User: The target is a DUF6922 domain-containing protein from Bacteroidota.

Target sequence: MYFGDYKNFPDVTLNPKLLWEFNLSDFDYSEMRDVVVQRVIERGWPKDWYFILNKYGVEGVKLAIKNLAYLNDKDMIFVSHQFNIPITSMKCYEKKQSVNHTGTPKHFNE

Starting minibinder: MSEEEKKEEIAILKIQFKAFKEVVADMAKDLEKMKGSPGYEEERQLLKKFYDAMKAQYERKLEEIKKQ

All structures and binding outcomes here are computed predictions, and none comes from an experiment.

The first trial changes the binder by E22H+E42R. What happens?

Expert: E22 rests against target K74, and E42 forms a salt bridge with target K47. With both replaced, the modelled interaction gets much weaker, and the binder has no reliable placement. Arginine may repel K47, though the two changes cannot be judged separately.

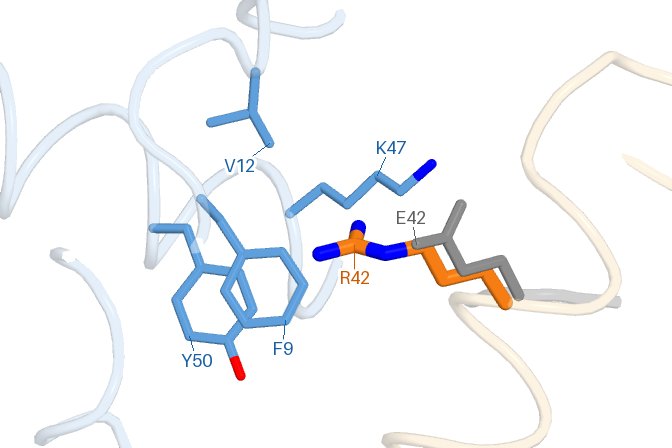
E42R overlaid on the parent's pose near target K47 and Y50, with the old side chain gray, the new one orange and target residues blue. Dashes in these pictures mark polar contacts in a single prediction; the text counts only contacts that most of the models share.

User: What about Q16G+F50Y?

Expert: Q16 grazes target I77 and H81, while F50 sits among target Y2, F3 and F78. Predicted strength stays about level. The tyrosine gives up F78 but hydrogen-bonds to target D5 and Y50, possibly an even trade, and the glycine remains at the fringe. Neither change is kept.

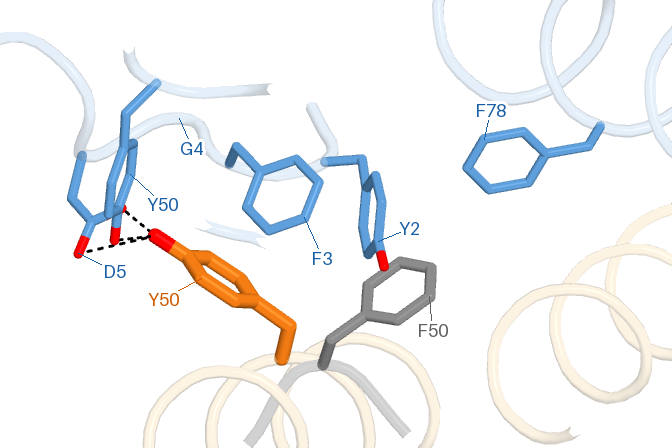
F50Y among target Y2, F3, D5, Y50 and F78.

User: And E43A?

Expert: E43, in the binder's second helix, lies against target W45 and K47 and hydrogen-bonds to the K47 backbone. Alanine greatly weakens the modelled interaction, leaving no dependable pose. Its methyl group cannot make that hydrogen bond, which may be an anchor.

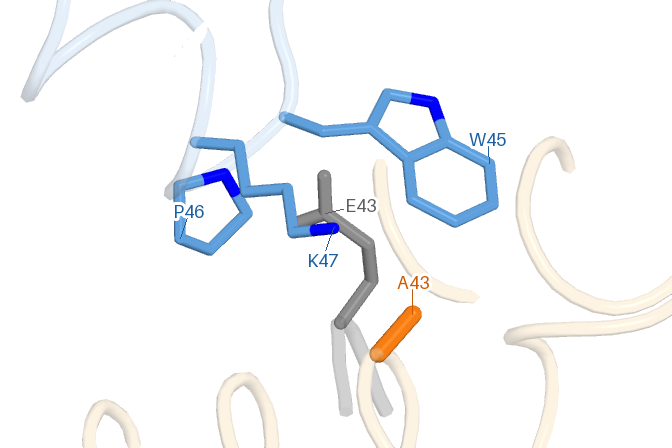
E43A beside target W45, P46 and K47.

User: How does E22K+D30E fare?

Expert: In the first helix, E22 touches target K74 and D30 forms a salt bridge with target R43. The modelled interaction becomes far weaker, and the docking is uncertain. A lysine facing K74 could be repelled, but the longer acid at position 30 may also contribute.

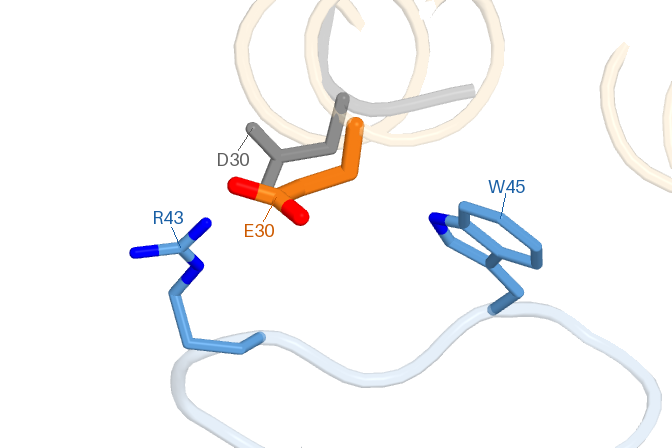
D30E overlaid on the parent's pose, with target R43 and W45.

User: What does D30W do?

Expert: It removes the acid paired with target R43, and the modelled interaction gets weaker. Tryptophan leans on R43, and binder M27 gains contact with target W49. A bulky ring probably suits this spot less well than a small polar group.

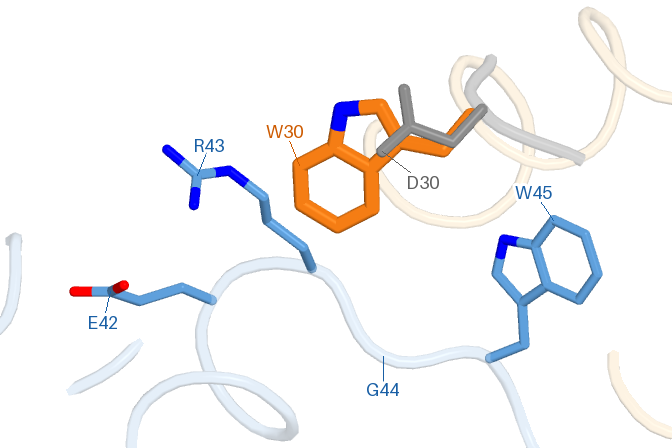
D30W near target R43 and W45.

User: And F50I?

Expert: F50 nestles against target Y2, F3 and F78. The modelled interaction is essentially unchanged, so the parent sequence stays. Isoleucine touches target F3 and P46, suggesting that this patch accepts a hydrophobic side chain without a ring.

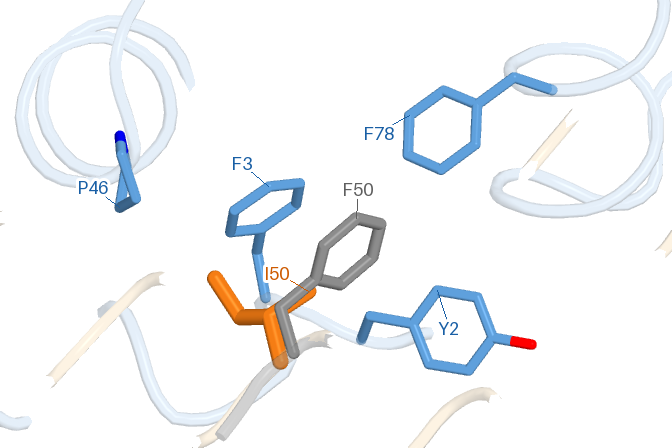
F50I with target Y2, F3, P46 and F78.

User: What happens with V23K?

Expert: V23, in the first helix, fits against target K74 and F78. The modelled interaction weakens sharply, and no trustworthy arrangement emerges. Lysine probably brings too much length and an unwelcome positive charge next to K74.

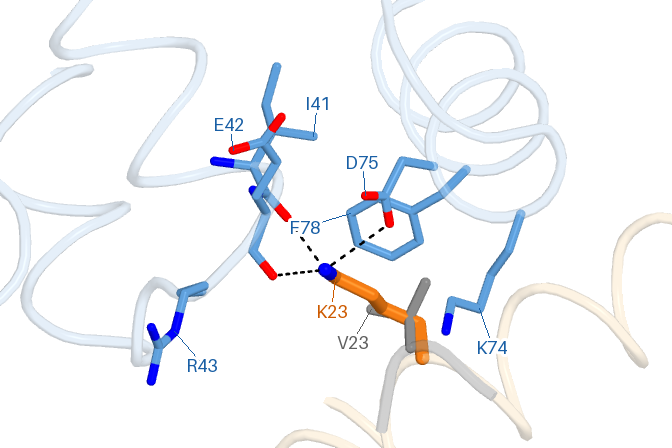
V23K near target R43, K74, D75 and F78.

User: And V23L?

Expert: This keeps a hydrophobic residue where valine meets target K74 and F78. Again the modelled interaction is much weaker, with the pose unresolved. Hydrophobicity is apparently not enough, and the site may need valine's compact shape.

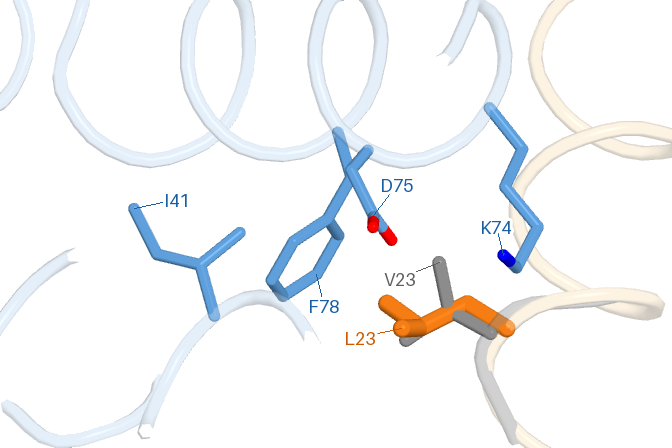
V23L overlaid on the parent's pose, with target K74, D75 and F78.

User: What about S37N?

Expert: S37 lies in the loop between the binder's helices and makes no lasting contact with the target. The modelled interaction gets stronger, and S37N enters the parent sequence. Asparagine has no steady target partner either, so the contacts do not explain the gain.

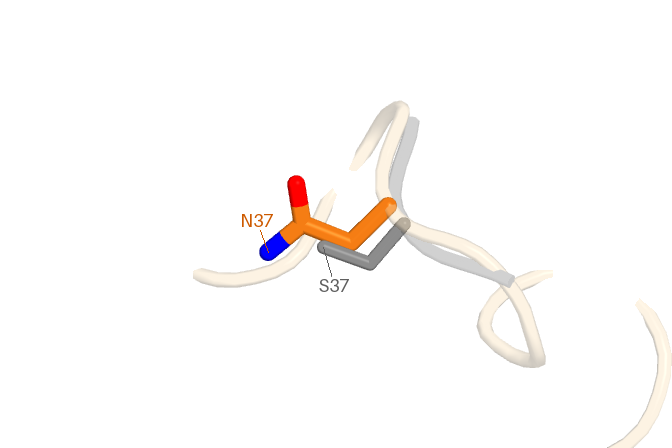
S37N, with no target residue close enough to draw.

User: Next is A53D. What follows?

Expert: In the new parent sequence, A53 has no consistent contact with the target. The modelled interaction holds about steady, and the change is not kept. Aspartate only brushes target Y2, which may be why its charge is tolerated. Elsewhere, binder F20 gains contact with target I77 and H81, while binder Q16 loses its packing against H81.

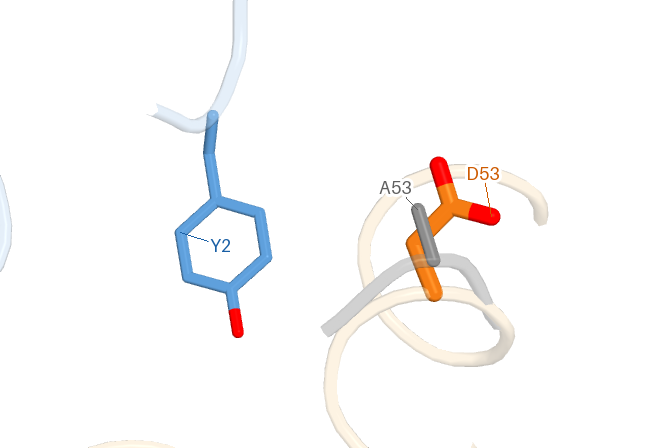
A53D beside target Y2.

User: How about V23T?

Expert: Threonine has nearly the shape of the valine that contacts target K74 and F78. The result is a far weaker modelled interaction, without a credible pose. Since a hydroxyl merely replaces a methyl, the site seems to need nonpolar character as well as the proper size.

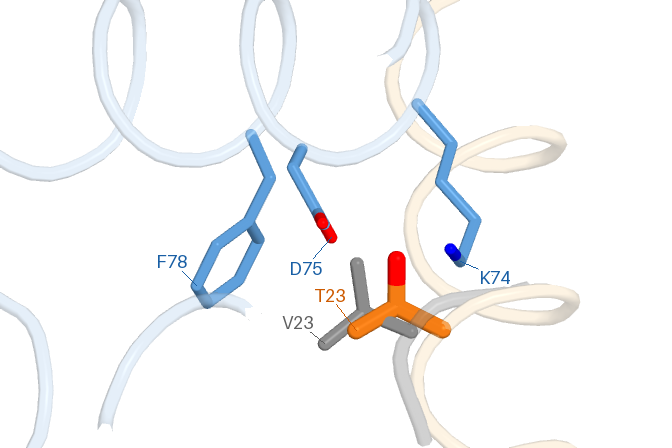
V23T overlaid on the parent's pose, with target K74, D75 and F78.

User: And Q16K?

Expert: Q16 rests on target H81 in the parent sequence. Lysine makes the modelled interaction weaker. It only skims target I77, although binder F20 picks up I77 and H81. A neutral amide may be a better partner for the histidine than a positive charge.

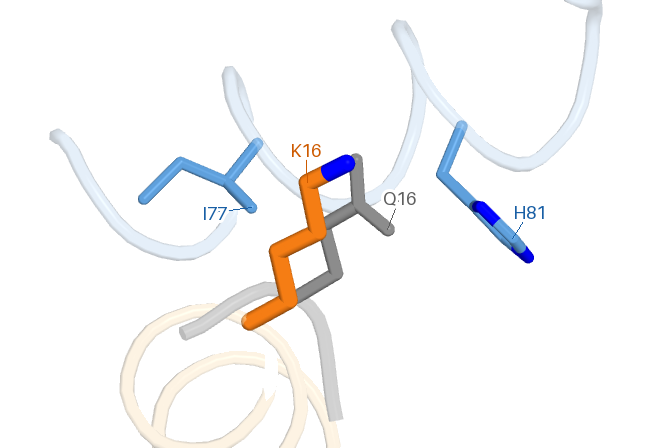
Q16K near target I77 and H81.

User: What comes of Q16Y+F50L?

Expert: Q16 meets target H81, and F50 meets target Y2, F3 and F78. The modelled interaction loses strength. The tyrosine lies against target I77 and hydrogen-bonds to the backbone of target H107, while leucine retains Y2 and F3. Giving up H81 and F78 at these positions may outweigh the new contacts, but either change could be responsible.

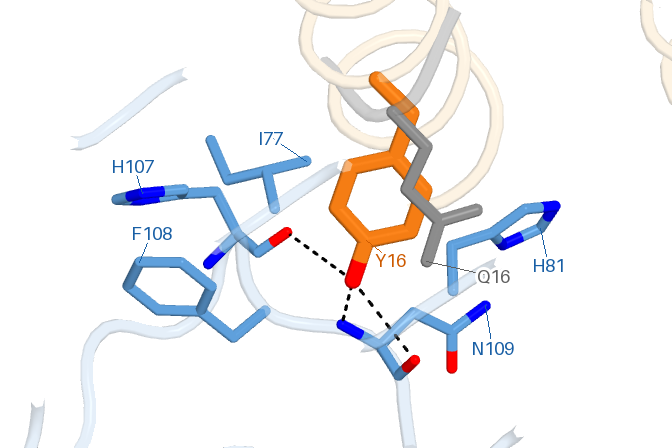
Q16Y with target I77, H81 and H107.

User: And E43I+M54N?

Expert: E43 engages target W45 and the K47 backbone, and M54 touches target Q82. Together the changes leave the modelled interaction much weaker and the binder's position unsettled. Isoleucine, like alanine, cannot make the hydrogen bond at position 43, a plausible cause, though M54N may add to it.

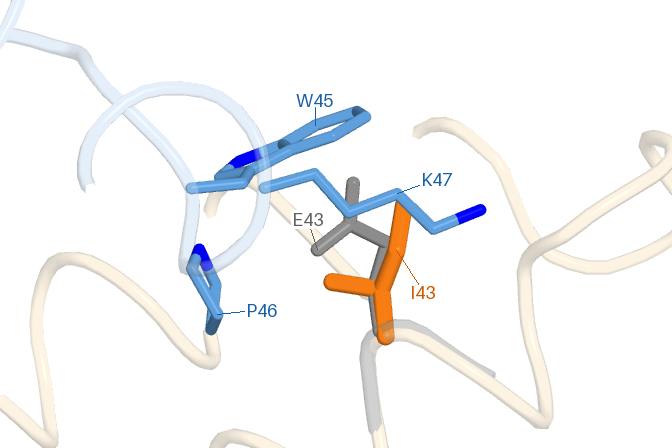
E43I overlaid on the parent's pose, with target W45, P46 and K47.

User: What about A19Q+M54N?

Expert: A19 is tucked against target K74 and I77, with M54 against target Q82. The modelled interaction weakens greatly, and no clear binding mode is predicted. Glutamine may be too large for alanine's space, but its effect cannot be separated from that of M54N.

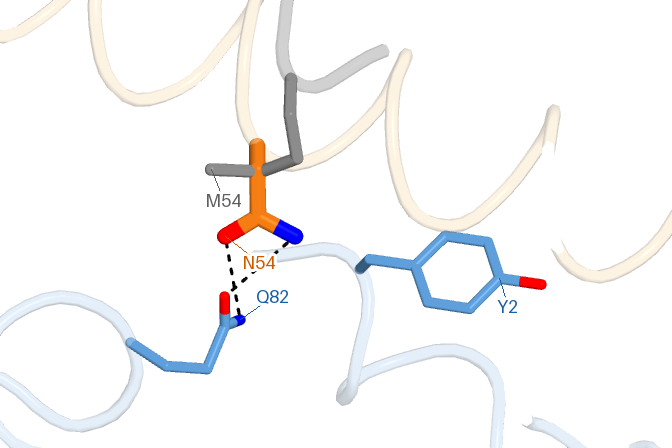
M54N near target Y2 and Q82.

User: How does A19D+E43M do?

Expert: These replace the alanine against target K74 and I77 and the glutamate bonded to the target K47 backbone. Here too the modelled interaction is far weaker, with the placement in doubt. Burying a charge at position 19, losing the hydrogen bond at 43, or both could account for it.

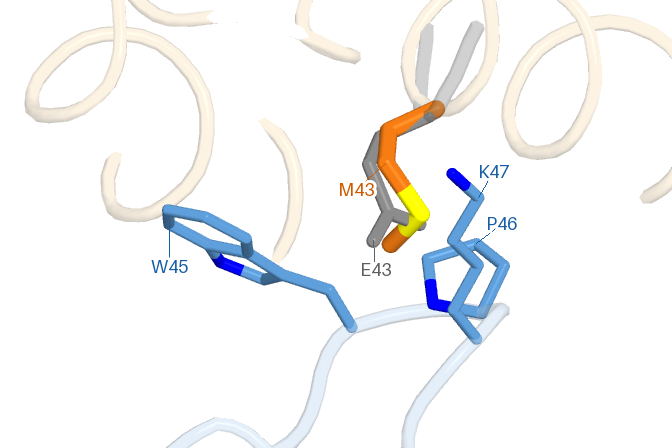
E43M overlaid on the parent's pose, with target W45, P46 and K47.

User: And E22G+D30S?

Expert: E22 touches target K74, and in this parent sequence D30 lies against target W45 rather than pairing with target R43. The modelled interaction grows stronger, and both changes are carried forward alongside S37N.

Serine keeps the W45 contact and adds a hydrogen bond to it, while glycine hardly reaches K74. Binder F20 gains target Y2, I77 and H81, and binder L47 loses target P46. The new bond and a better seated F20 may explain the gain, but neither change can be credited alone.

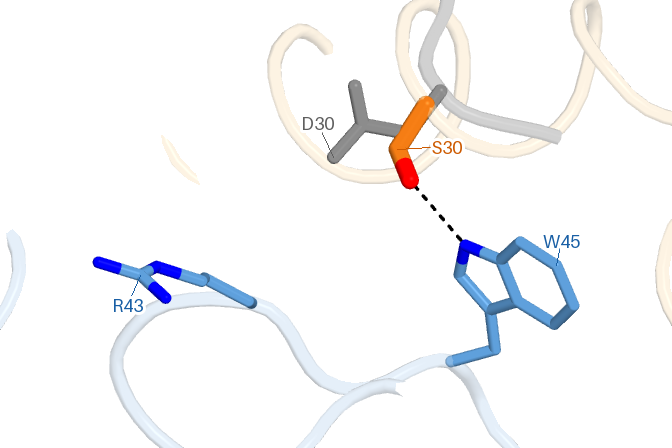
D30S beside target R43 and W45.

User: What does E42W do?

Expert: E42 holds its salt bridge with target K47. With tryptophan there, the modelled interaction becomes much weaker, even though the ring spreads across target F9, V12, K47 and Y50. Broader contact apparently cannot replace the charge pair, which also fits the earlier trial containing E42R.

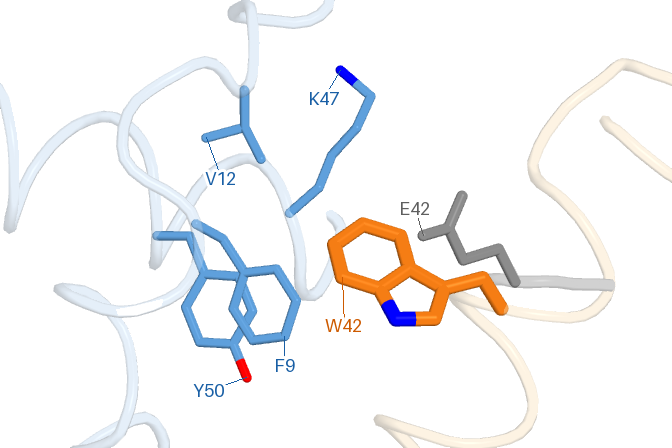
E42W among target F9, V12, K47 and Y50.

User: And V23T on the current parent sequence?

Expert: V23 still sits against target K74 and F78. Once more the modelled interaction is far weaker, and the binder cannot be placed reliably. The hydroxyl seems just as unsuitable in this background.

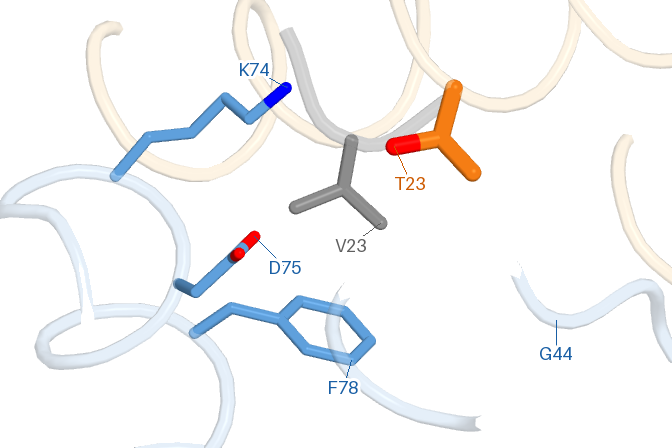
V23T near target G44, K74, D75 and F78.

User: Which design comes out best, and what does this target want?

Expert: The best carries E22G+D30S+S37N, and its modelled interaction is much stronger than that of the starting design.

Final sequence: MSEEEKKEEIAILKIQFKAFKGVVADMAKSLEKMKGNPGYEEERQLLKKFYDAMKAQYERKLEEIKKQ

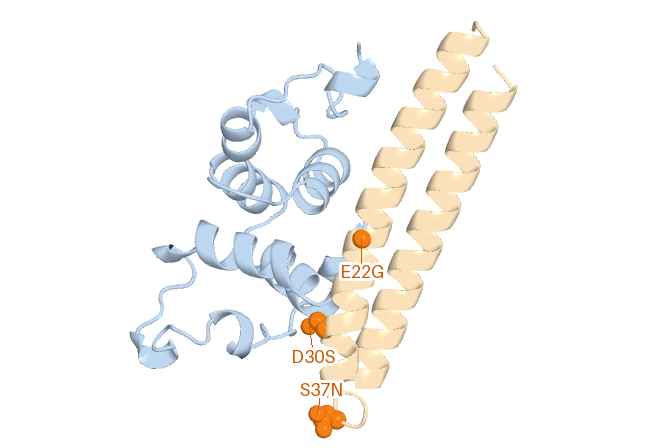
The final complex, with the target pale blue, the binder pale orange and side chains that differ from the start as orange spheres.

On the binder's first helix, the predictions favor compact, nonpolar residues facing target K74, I77 and F78. V23 is the clearest case, since larger, charged and polar replacements all do badly. A19 probably needs to stay small, though it changes only in pairs. Nearby, aromatic F20 covers target Y2, I77, F78 and H81, neutral Q16 hydrogen-bonds to H81, and acidic D26 pairs with K74. The roles of F20 and D26 are inferred from contacts alone.

Around target W45 and K47, the predictions favor glutamates at binder positions 42 and 43, for a salt bridge and a backbone hydrogen bond respectively. Small, polar S30 joins binder L31 and M34 against W45. Binder position 50 is more forgiving, accepting phenylalanine or isoleucine against the target's aromatic patch, and N37 is favored for reasons the contacts do not show.

The changes to avoid are replacing V23, removing either of those glutamates, putting lysine at position 16, and trading polar contacts for tryptophan's bulk at 30 or 42.